A nanobody against a DUF5018 domain-containing protein

A histidine sat on a loop of the target, a DUF5018 domain-containing protein, right beside a helical aspartate and close to strands bearing leucine, valine and phenylalanine. This was the site for our binder, a nanobody. Every structure and every effect on binding here was computed, and none was measured.

The target sequence: MKRYIPLFGFLLLAFSSCLKSGLDENLPKFKDAQITDVFMEYRFEDPNSTSGGSPVVRVVTLNLTNKQFLKIEDHPGASTDSVVFDVTVPPASGSFTEAERAKVSTTNLVFMSNISTAATMSAVGSAPRPGAPGDFTQPQQYLVTAADGSTRTWTIRIANFIK

The starting nanobody: EVQLVESGGGVVQPGGSLRLSCAASGFTFGYYLLEWVRQAPGKGPEWVSSIFSNGNVTLYADSVKGRFTISRDNSKNTLYLQMNSLRPEDTALYYCARGKAPTSPDDPYKRDYSSQGTLVTVSS

Structure prediction before any mutation:
């Protein structure tokens, strides 16, 4: 059955506003500040394709393997929690030509992650902003802030970069 | 069977140096994270250092940073700990362990095999 509601119902509502004040006061805040998974991409402008007059940005998903999570609870005295992984650049294919693949290095990668529910993540120091291209040749740190305001600092480290 | 056998312990004066070795057999050495752990008399185990499978990632407890260096030679299936600027509080039984870091942060970290230990005594 495809019952629809008149679209006037849209008007609301989606707003965070009214619902939130009461709920926020009565709900426990989440306290986890973890990185739960990690991802990396290479992005490039395709010289042979345009959209709206601008070159199309292509995304190449990198294969991350041997992900290892090392938390302070298991390594007392470590300065941060850590995620360490290998990165493999996939073979050239389609618009990701051999010439373009040759340009891929640890200096211009895009990092993204899954994090704890209701948490946020921000770059520490010179770490590349999540979702923007940056240099991961050296370990990079990210601050994860839980909904209750507690924080954990995570170090992201590429162990092996395989082309 | 998995075996880890350490050596290189002994008695040394404060400020001195020692190098520990841990010979491994019975598993593919280059696939595993390896660690040094120490246990002082009357105390629980204390993690000292970890080294990742190809040797290019190392971690240290704050109490040993700058003084201890972990390394590995995958061609010889051997793990090392170079201990410099030793202090009396470094006195402990030192053993190596094979670590298995989880692929999810919700799963526990495991040390599934360890050596019996070599005693390091730092005293005048």
């Amino acid at each position: 059955m495809k019952r629809y509601i008149p679209l006037f119902g849209f008007l609301l509502l989606a707003f965070s506003s009214c619902l939130k004040s009461g709920l926020d006061e009565n709900l426990p805040k989440f306290k986890d500040a973890q990185i739960t998974d990690v991802f990396m991409e290479y992005r490039f402008e395709d010289p042979n394709s345009t959209s709206g007059g601008s070159p199309v940005v292509r995304v190449v998903t990198l294969n991350l393997t041997n992900k290892q999570f090392l938390k302070i609870e298991d390594h007392p005295g470590a300065s941060t929690d850590s995620v360490v992984f290998d990165v493999t650049v996939p073979p050239a294919s389609g618009s990701f030509t051999e010439a373009e693949r040759a340009k891929v290095s640890t200096t211009n990668l895009v990092f993204m992650s899954n994090i704890s529910t209701a948490a946020t993540m921000s770059a520490v120091g010179s770490a590349p902003r999540p979702g923007a291209p940056g240099d991961f040749t050296q370990p990079q740190q990210y601050l994860v802030t839980a909904a209750d305001g507690s924080t954990r600092t995570w170090t992201i480290r590429i162990a092996n970069f395989i082309k | 069977e998995v075996q880890l056998v350490e050596s290189g312990g002994g008695v040394v004066q404060p400020g001195g140096s020692l190098r520990l070795s841990c010979a491994a057999s019975g598993f593919t050495f280059g696939y595993y994270l390896l660690e040094w752990v120490r246990q002082a008399p009357g105390k629980g185990p204390e993690w000292v250092s970890s080294i990742f499978s190809n040797g290019n990632v190392t971690l240290y407890a704050d109490s040993v940073k700058g003084r201890f260096t972990i390394s590995r030679d995958n061609s010889k299936n051997t793990l090392y700990l170079q201990m410099n600027s030793l202090r009396p509080e470094d006195t402990a039984l030192y053993y190596c362990a094979r670590g298995k870091a989880p692929t999810s942060p919700d799963d526990p970290y495991k040390r599934d095999y360890s050596s019996q230990g070599t005693l390091v005594t730092v005293s005048s």

Numbering runs sequentially along each chain, without an antibody scheme, which makes that histidine H75. At the outset, binder E35 hydrogen-bonded to it, while binder W47 and Y109 rested against it. Over on the strands, binder F52 lay across target Q68, L70 and V84. Each variant was built on the running best and judged against it.

We begin with N to W at position 56 and L to Q at position 59, for which the computed result was weaker binding. Binder N56 had only grazed target A159 and N160, and binder L59 had brushed target L70. The variant could not be placed reliably, and such light contacts did little to explain why.

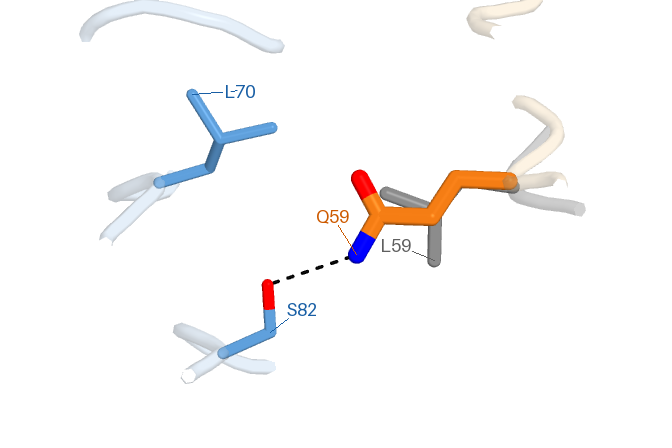
L to Q at position 59, with the old side chain gray, the new one orange, and target L70 and S82 blue. Dashes in these pictures mark polar contacts in a single prediction; the discussion ignores those that don't recur across predictions.

Next came E to S at position 35, which on this prediction would make binding weaker. The glutamate had hydrogen-bonded to target H75, and with serine no dependable pose emerged. Serine was probably too short to reach the histidine.

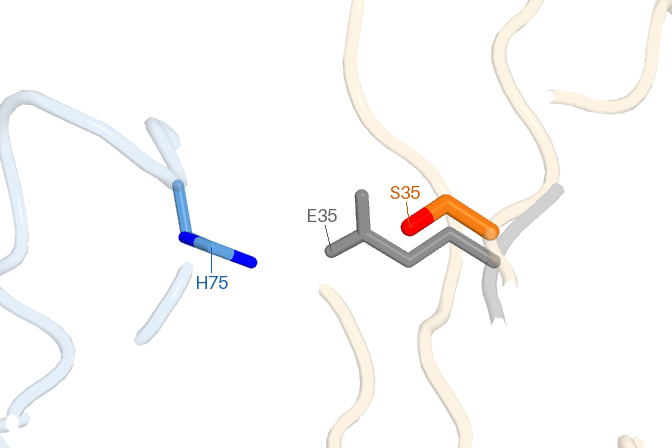
E to S at position 35, beside target H75.

F to L at position 52 with R to Y at position 111 shifted predicted binding unfavorably. Leucine kept the ring's target partners, Q68, L70 and V84, but tyrosine found nothing to replace the arginine's hydrogen bond to the backbone of target D74. The pose moved, and binder N54 rearranged its hydrogen bonds. Either edit could have been responsible.

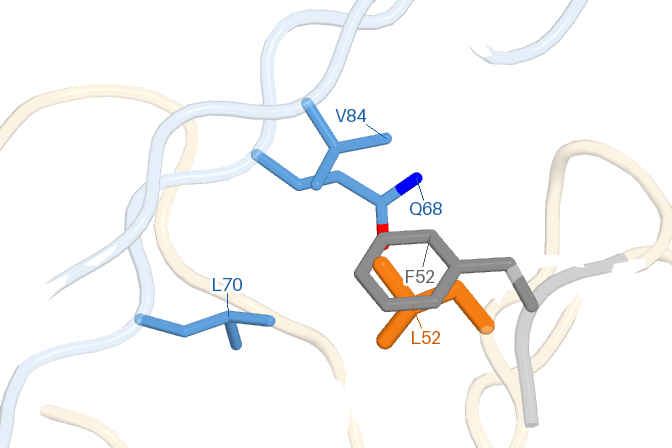
F to L at position 52, among target Q68, L70 and V84.

S to R at position 53 left the nanobody a stronger predicted binder. Serine had made no lasting contact, whereas arginine lay against target N66 and formed a salt bridge with target D86. A long, positive side chain apparently reached partners that a short one could not. Meanwhile, binder L59 took over from V57 against target R157. This variant became the running best.

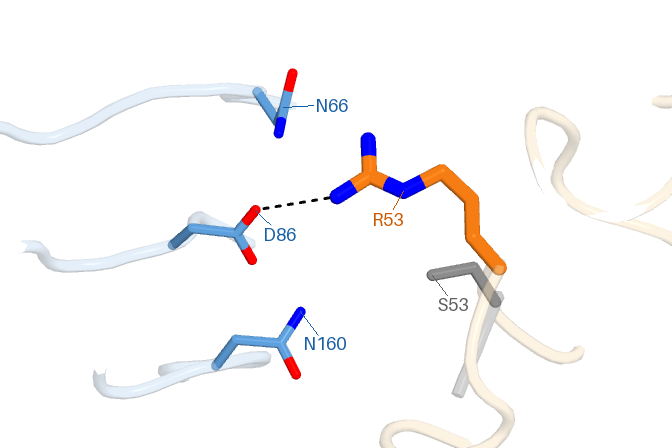
S to R at position 53, with target N66, D86 and N160.

For N to H at position 56 with L to W at position 59, the calculation gave weaker binding. Tryptophan gave up target R157 but spread over target L70, S82 and V84, hydrogen-bonding to the serine. Histidine lost the hydrogen bonds that binder N56 by now made to target N160 and the backbone of A159. The added bulk may not have repaid that polar loss.

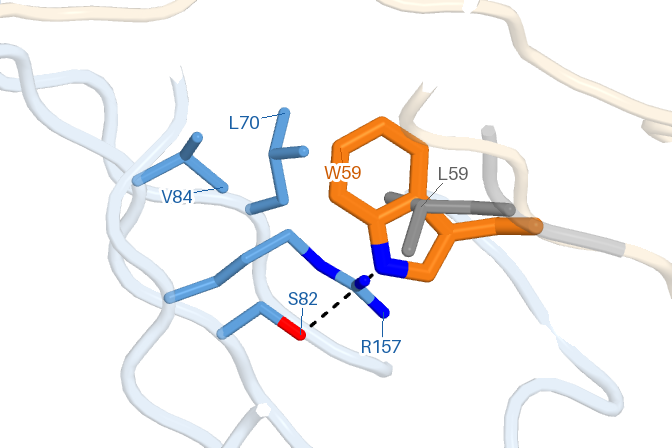
L to W at position 59, with target L70, S82, V84 and R157.

P to F at position 102 and S to W at position 104 would, as modelled, make binding much weaker. Binder P102 had shared a backbone hydrogen bond with target F69, which binder S104 only skimmed. No convincing pose remained. Two large rings plausibly kept this loop from lying close to the strand.

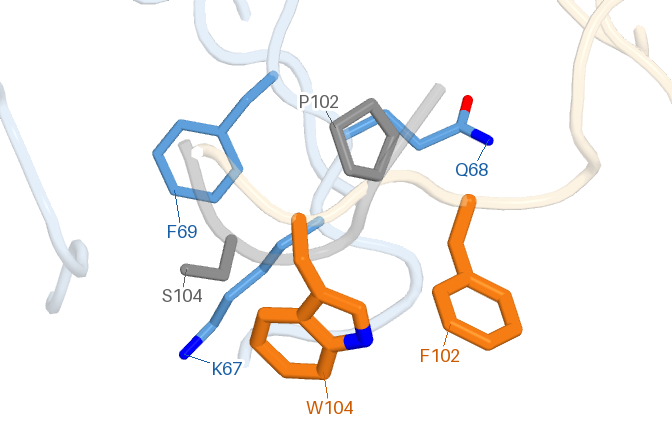
P to F at position 102 and S to W at position 104, laid onto the earlier pose beside target K67, Q68 and F69.

Then came F to T at position 52, P to N at position 105, D to Q at position 106 and Y to N at position 109, which together shifted predicted binding sharply for the worse. Binder F52 had covered its strand patch, P105 had rested on target T36 and F69, and Y109 on target L70, D74 and H75. Binder D106 had scarcely reached target Q34. The variant had no trustworthy placement, perhaps because so much nonpolar surface went at once.

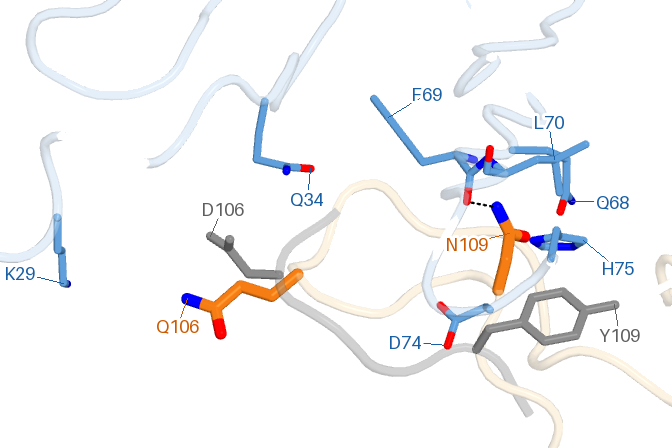
Y to N at position 109 and D to Q at position 106, with target residues including Q34, L70, D74 and H75.

F to Y at position 52 with S to T at position 104 made for a weaker binder in the model. Tyrosine kept target Q68 and V84 but traded L70 for A159, while threonine, like serine, hardly met target F69. Binder R53 gained a hydrogen bond to target N66, and binder L59 left target R157. The added hydroxyl may have suited this partly greasy patch poorly, though it was not tested alone.

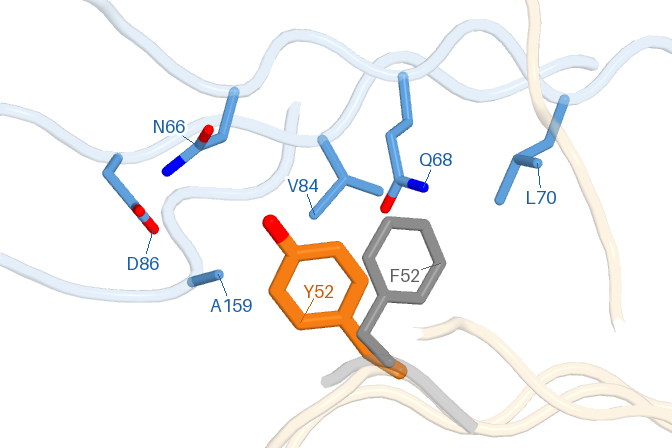
F to Y at position 52, with target residues including Q68, L70, V84 and A159.

Computed for K to P at position 100 with S to N at position 104 was tighter binding. Lysine had held no steady contact, but the proline's backbone hydrogen-bonded to target Q68. The asparagine had no regular partner. Binder P102 exchanged its backbone bond to target F69 for packing against target N66 and Q68. Proline restricts the backbone and may have settled the loop into a better shape, but the credit belonged to the pair, and both edits were carried forward.

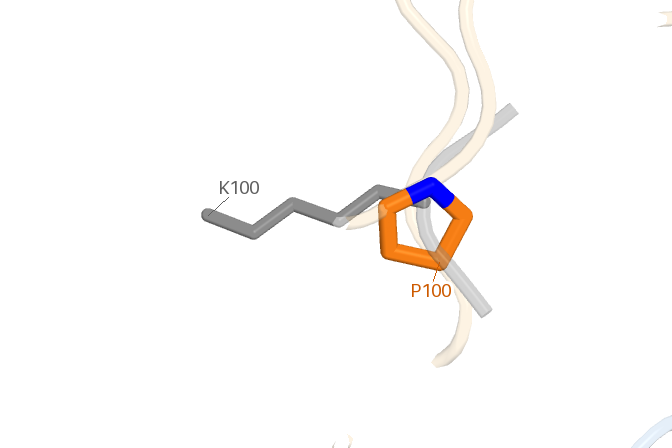
K to P at position 100, with no target residue near enough to be drawn.

Y to F at position 109 and R to Y at position 111 would, on this prediction, make binding far weaker. Besides packing, binder Y109 now hydrogen-bonded to target H75, and binder R111 still held the backbone of target D74. The variant found no reliable pose. Removing both the hydroxyl and the guanidinium group probably loosened this end of the site.

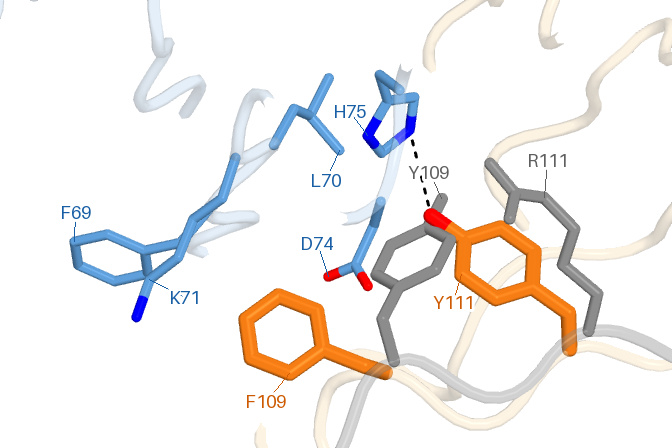
Y to F at position 109 and R to Y at position 111, with target F69, L70, K71, D74 and H75.

T to G at position 103, placed in the running best, left predicted binding about where it was. Both residues made the same backbone-to-backbone hydrogen bond with target K67, so the side chain seemed to matter little. The running best kept its threonine.

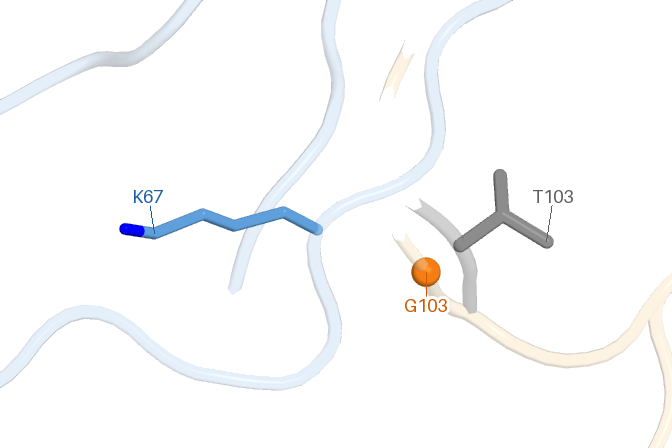
T to G at position 103, beside target K67.

N to F at position 56, T to Q at position 58, P to S at position 102 and R to E at position 111 left a far weaker predicted binder. Binder T58 had been marginal, but N56 had bonded to target A159 and N160, P102 had leaned on target N66 and Q68, and R111 had bonded to target D74. No pose was credible. Glutamate near that aspartate might have been repelled, although the blame could not be divided.

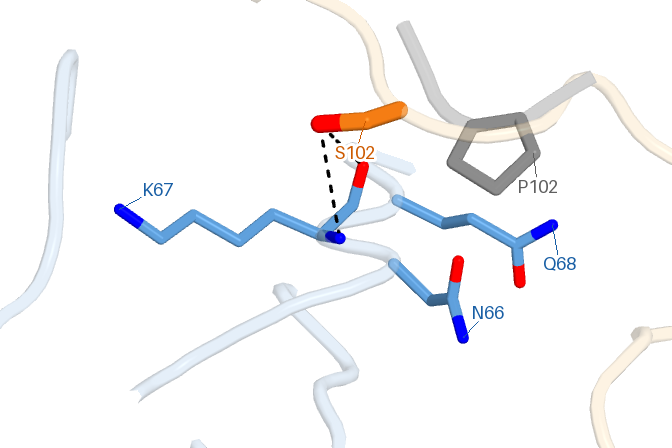
P to S at position 102, with target N66, K67 and Q68.

For S to D at position 50, F to I at position 52, P to L at position 102 and Y to N at position 109, the computed binding was much weaker. Binder S50 had only brushed target H75, but the other three had supplied packing from target N66 across to H75. The variant could not be positioned with confidence, and losing those rings was one plausible cause.

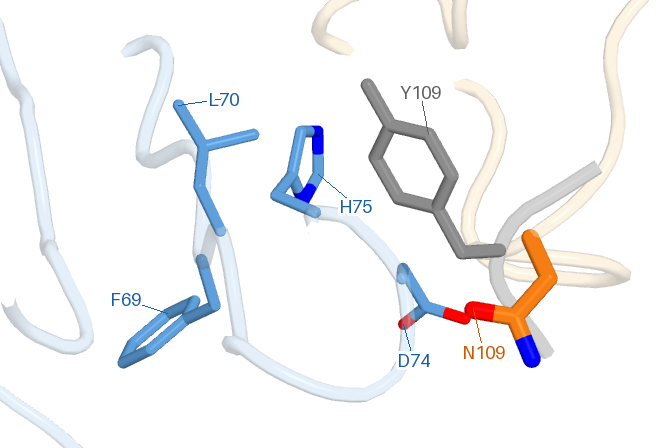
Y to N at position 109, laid onto the earlier pose beside target F69, L70, D74 and H75.

Y to I at position 31, A to L at position 101, T to G at position 103 and P to A at position 105 were predicted to make binding stronger. Position 31 still had no steady partner, and 101 still grazed target Q68. Glycine kept the backbone bond to target K67, and alanine kept proline's packing on target T36 and F69 and its backbone bond to K71. Binder L33 and Y109 both came away from target L70. The contacts did not explain the gain, but all four edits joined the running best.

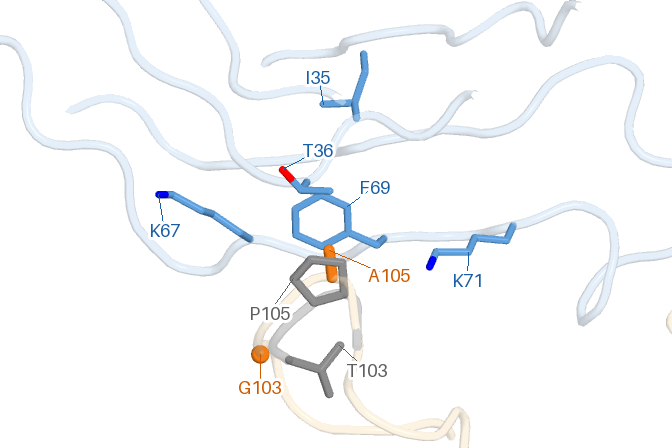
P to A at position 105 and T to G at position 103, with target I35, T36, K67, F69 and K71.

L to I at position 59 left modelled binding essentially unmoved. Both isomers rested on target L70, which apparently accepted either branching pattern. Leucine stayed.

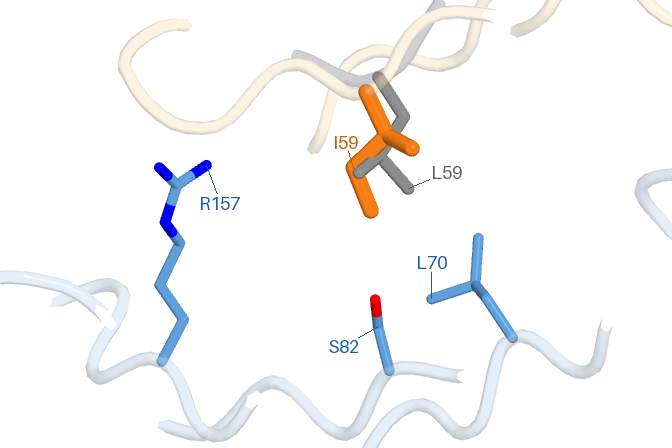
L to I at position 59, with target L70, S82 and R157.

T to W at position 58 left the nanobody a weaker binder by prediction. Threonine had scarcely met target R157, whereas tryptophan pressed against target L70 and H75 in a shifted pose. Binder W47 and S50 gained hydrogen bonds to that histidine, but binder L33 and F52 lost target Q68. The big ring seemed to win its contacts by disturbing a better arrangement.

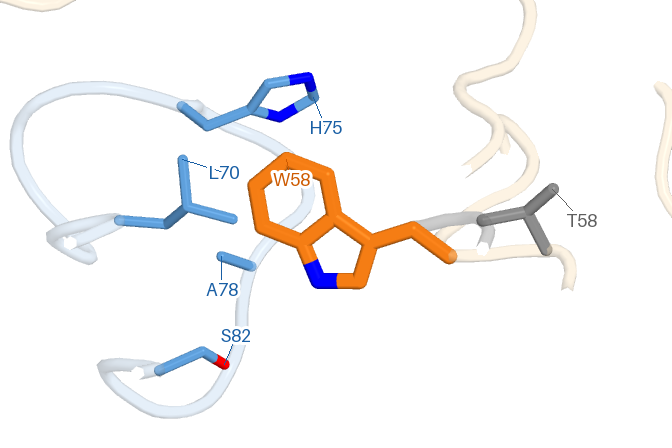
T to W at position 58, with target L70, H75, A78 and S82.

Computed for R to S at position 53, L to A at position 101, G to T at position 103 and A to P at position 105, all returns to starting residues, was far weaker binding. Serine lost the arginine's hydrogen bond to target N66, position 103 lost its backbone bond to target K67, and positions 101 and 105 kept their contacts. Threonine had made that backbone bond earlier, so its loss probably depended on context. The earlier single edit at 53 suggested that removing arginine explained part of the drop.

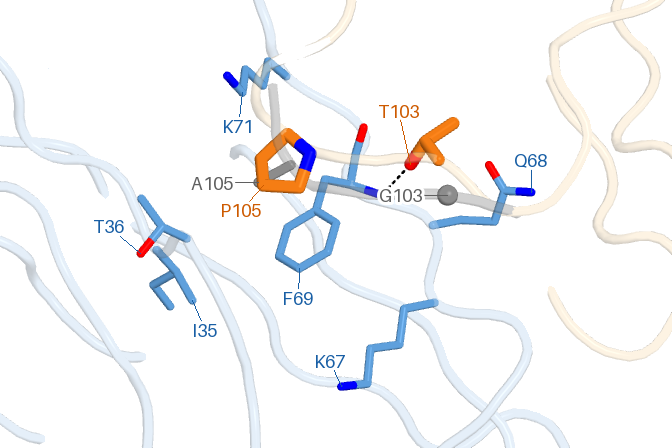
A to P at position 105 and G to T at position 103, with target residues including T36, K67, F69 and K71.

The best design overall thus carried I31, R53, P100, L101, G103, N104 and A105. It was predicted to bind far better than the start, with a confidently modelled interface.

Its sequence: EVQLVESGGGVVQPGGSLRLSCAASGFTFGIYLLEWVRQAPGKGPEWVSSIFRNGNVTLYADSVKGRFTISRDNSKNTLYLQMNSLRPEDTALYYCARGPLPGNADDPYKRDYSSQGTLVTVSS

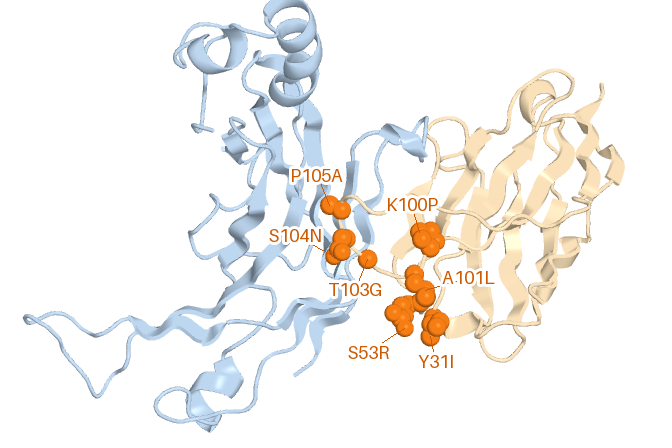
The whole final complex, with the target pale blue, the binder pale orange, and side chains that differ from the start as orange spheres.

So what did this target want? Around target H75 and D74, the predictions favored a binder offering both rings and hydrogen bonds: glutamate at 35, tryptophan at 47, tyrosine at 109 and arginine at 111. Of these, only the glutamate was tested alone, and the tryptophan was never edited. Over the strands they favored phenylalanine at 52 and a medium aliphatic side chain at 59, with arginine at 53 reaching target N66 and asparagine at 56 bonding to target A159 and N160.

Binder positions 100 to 105 made their hydrogen bonds through the backbone, and the favored loop had prolines at 100 and 102, with small residues sufficient at 103 and 105. The predictions argued against serine at 35 and tryptophan at 58 and, from combined edits only, against aromatic rings at 56, bulky residues at 102 and 104, and replacing F52, Y109 or R111.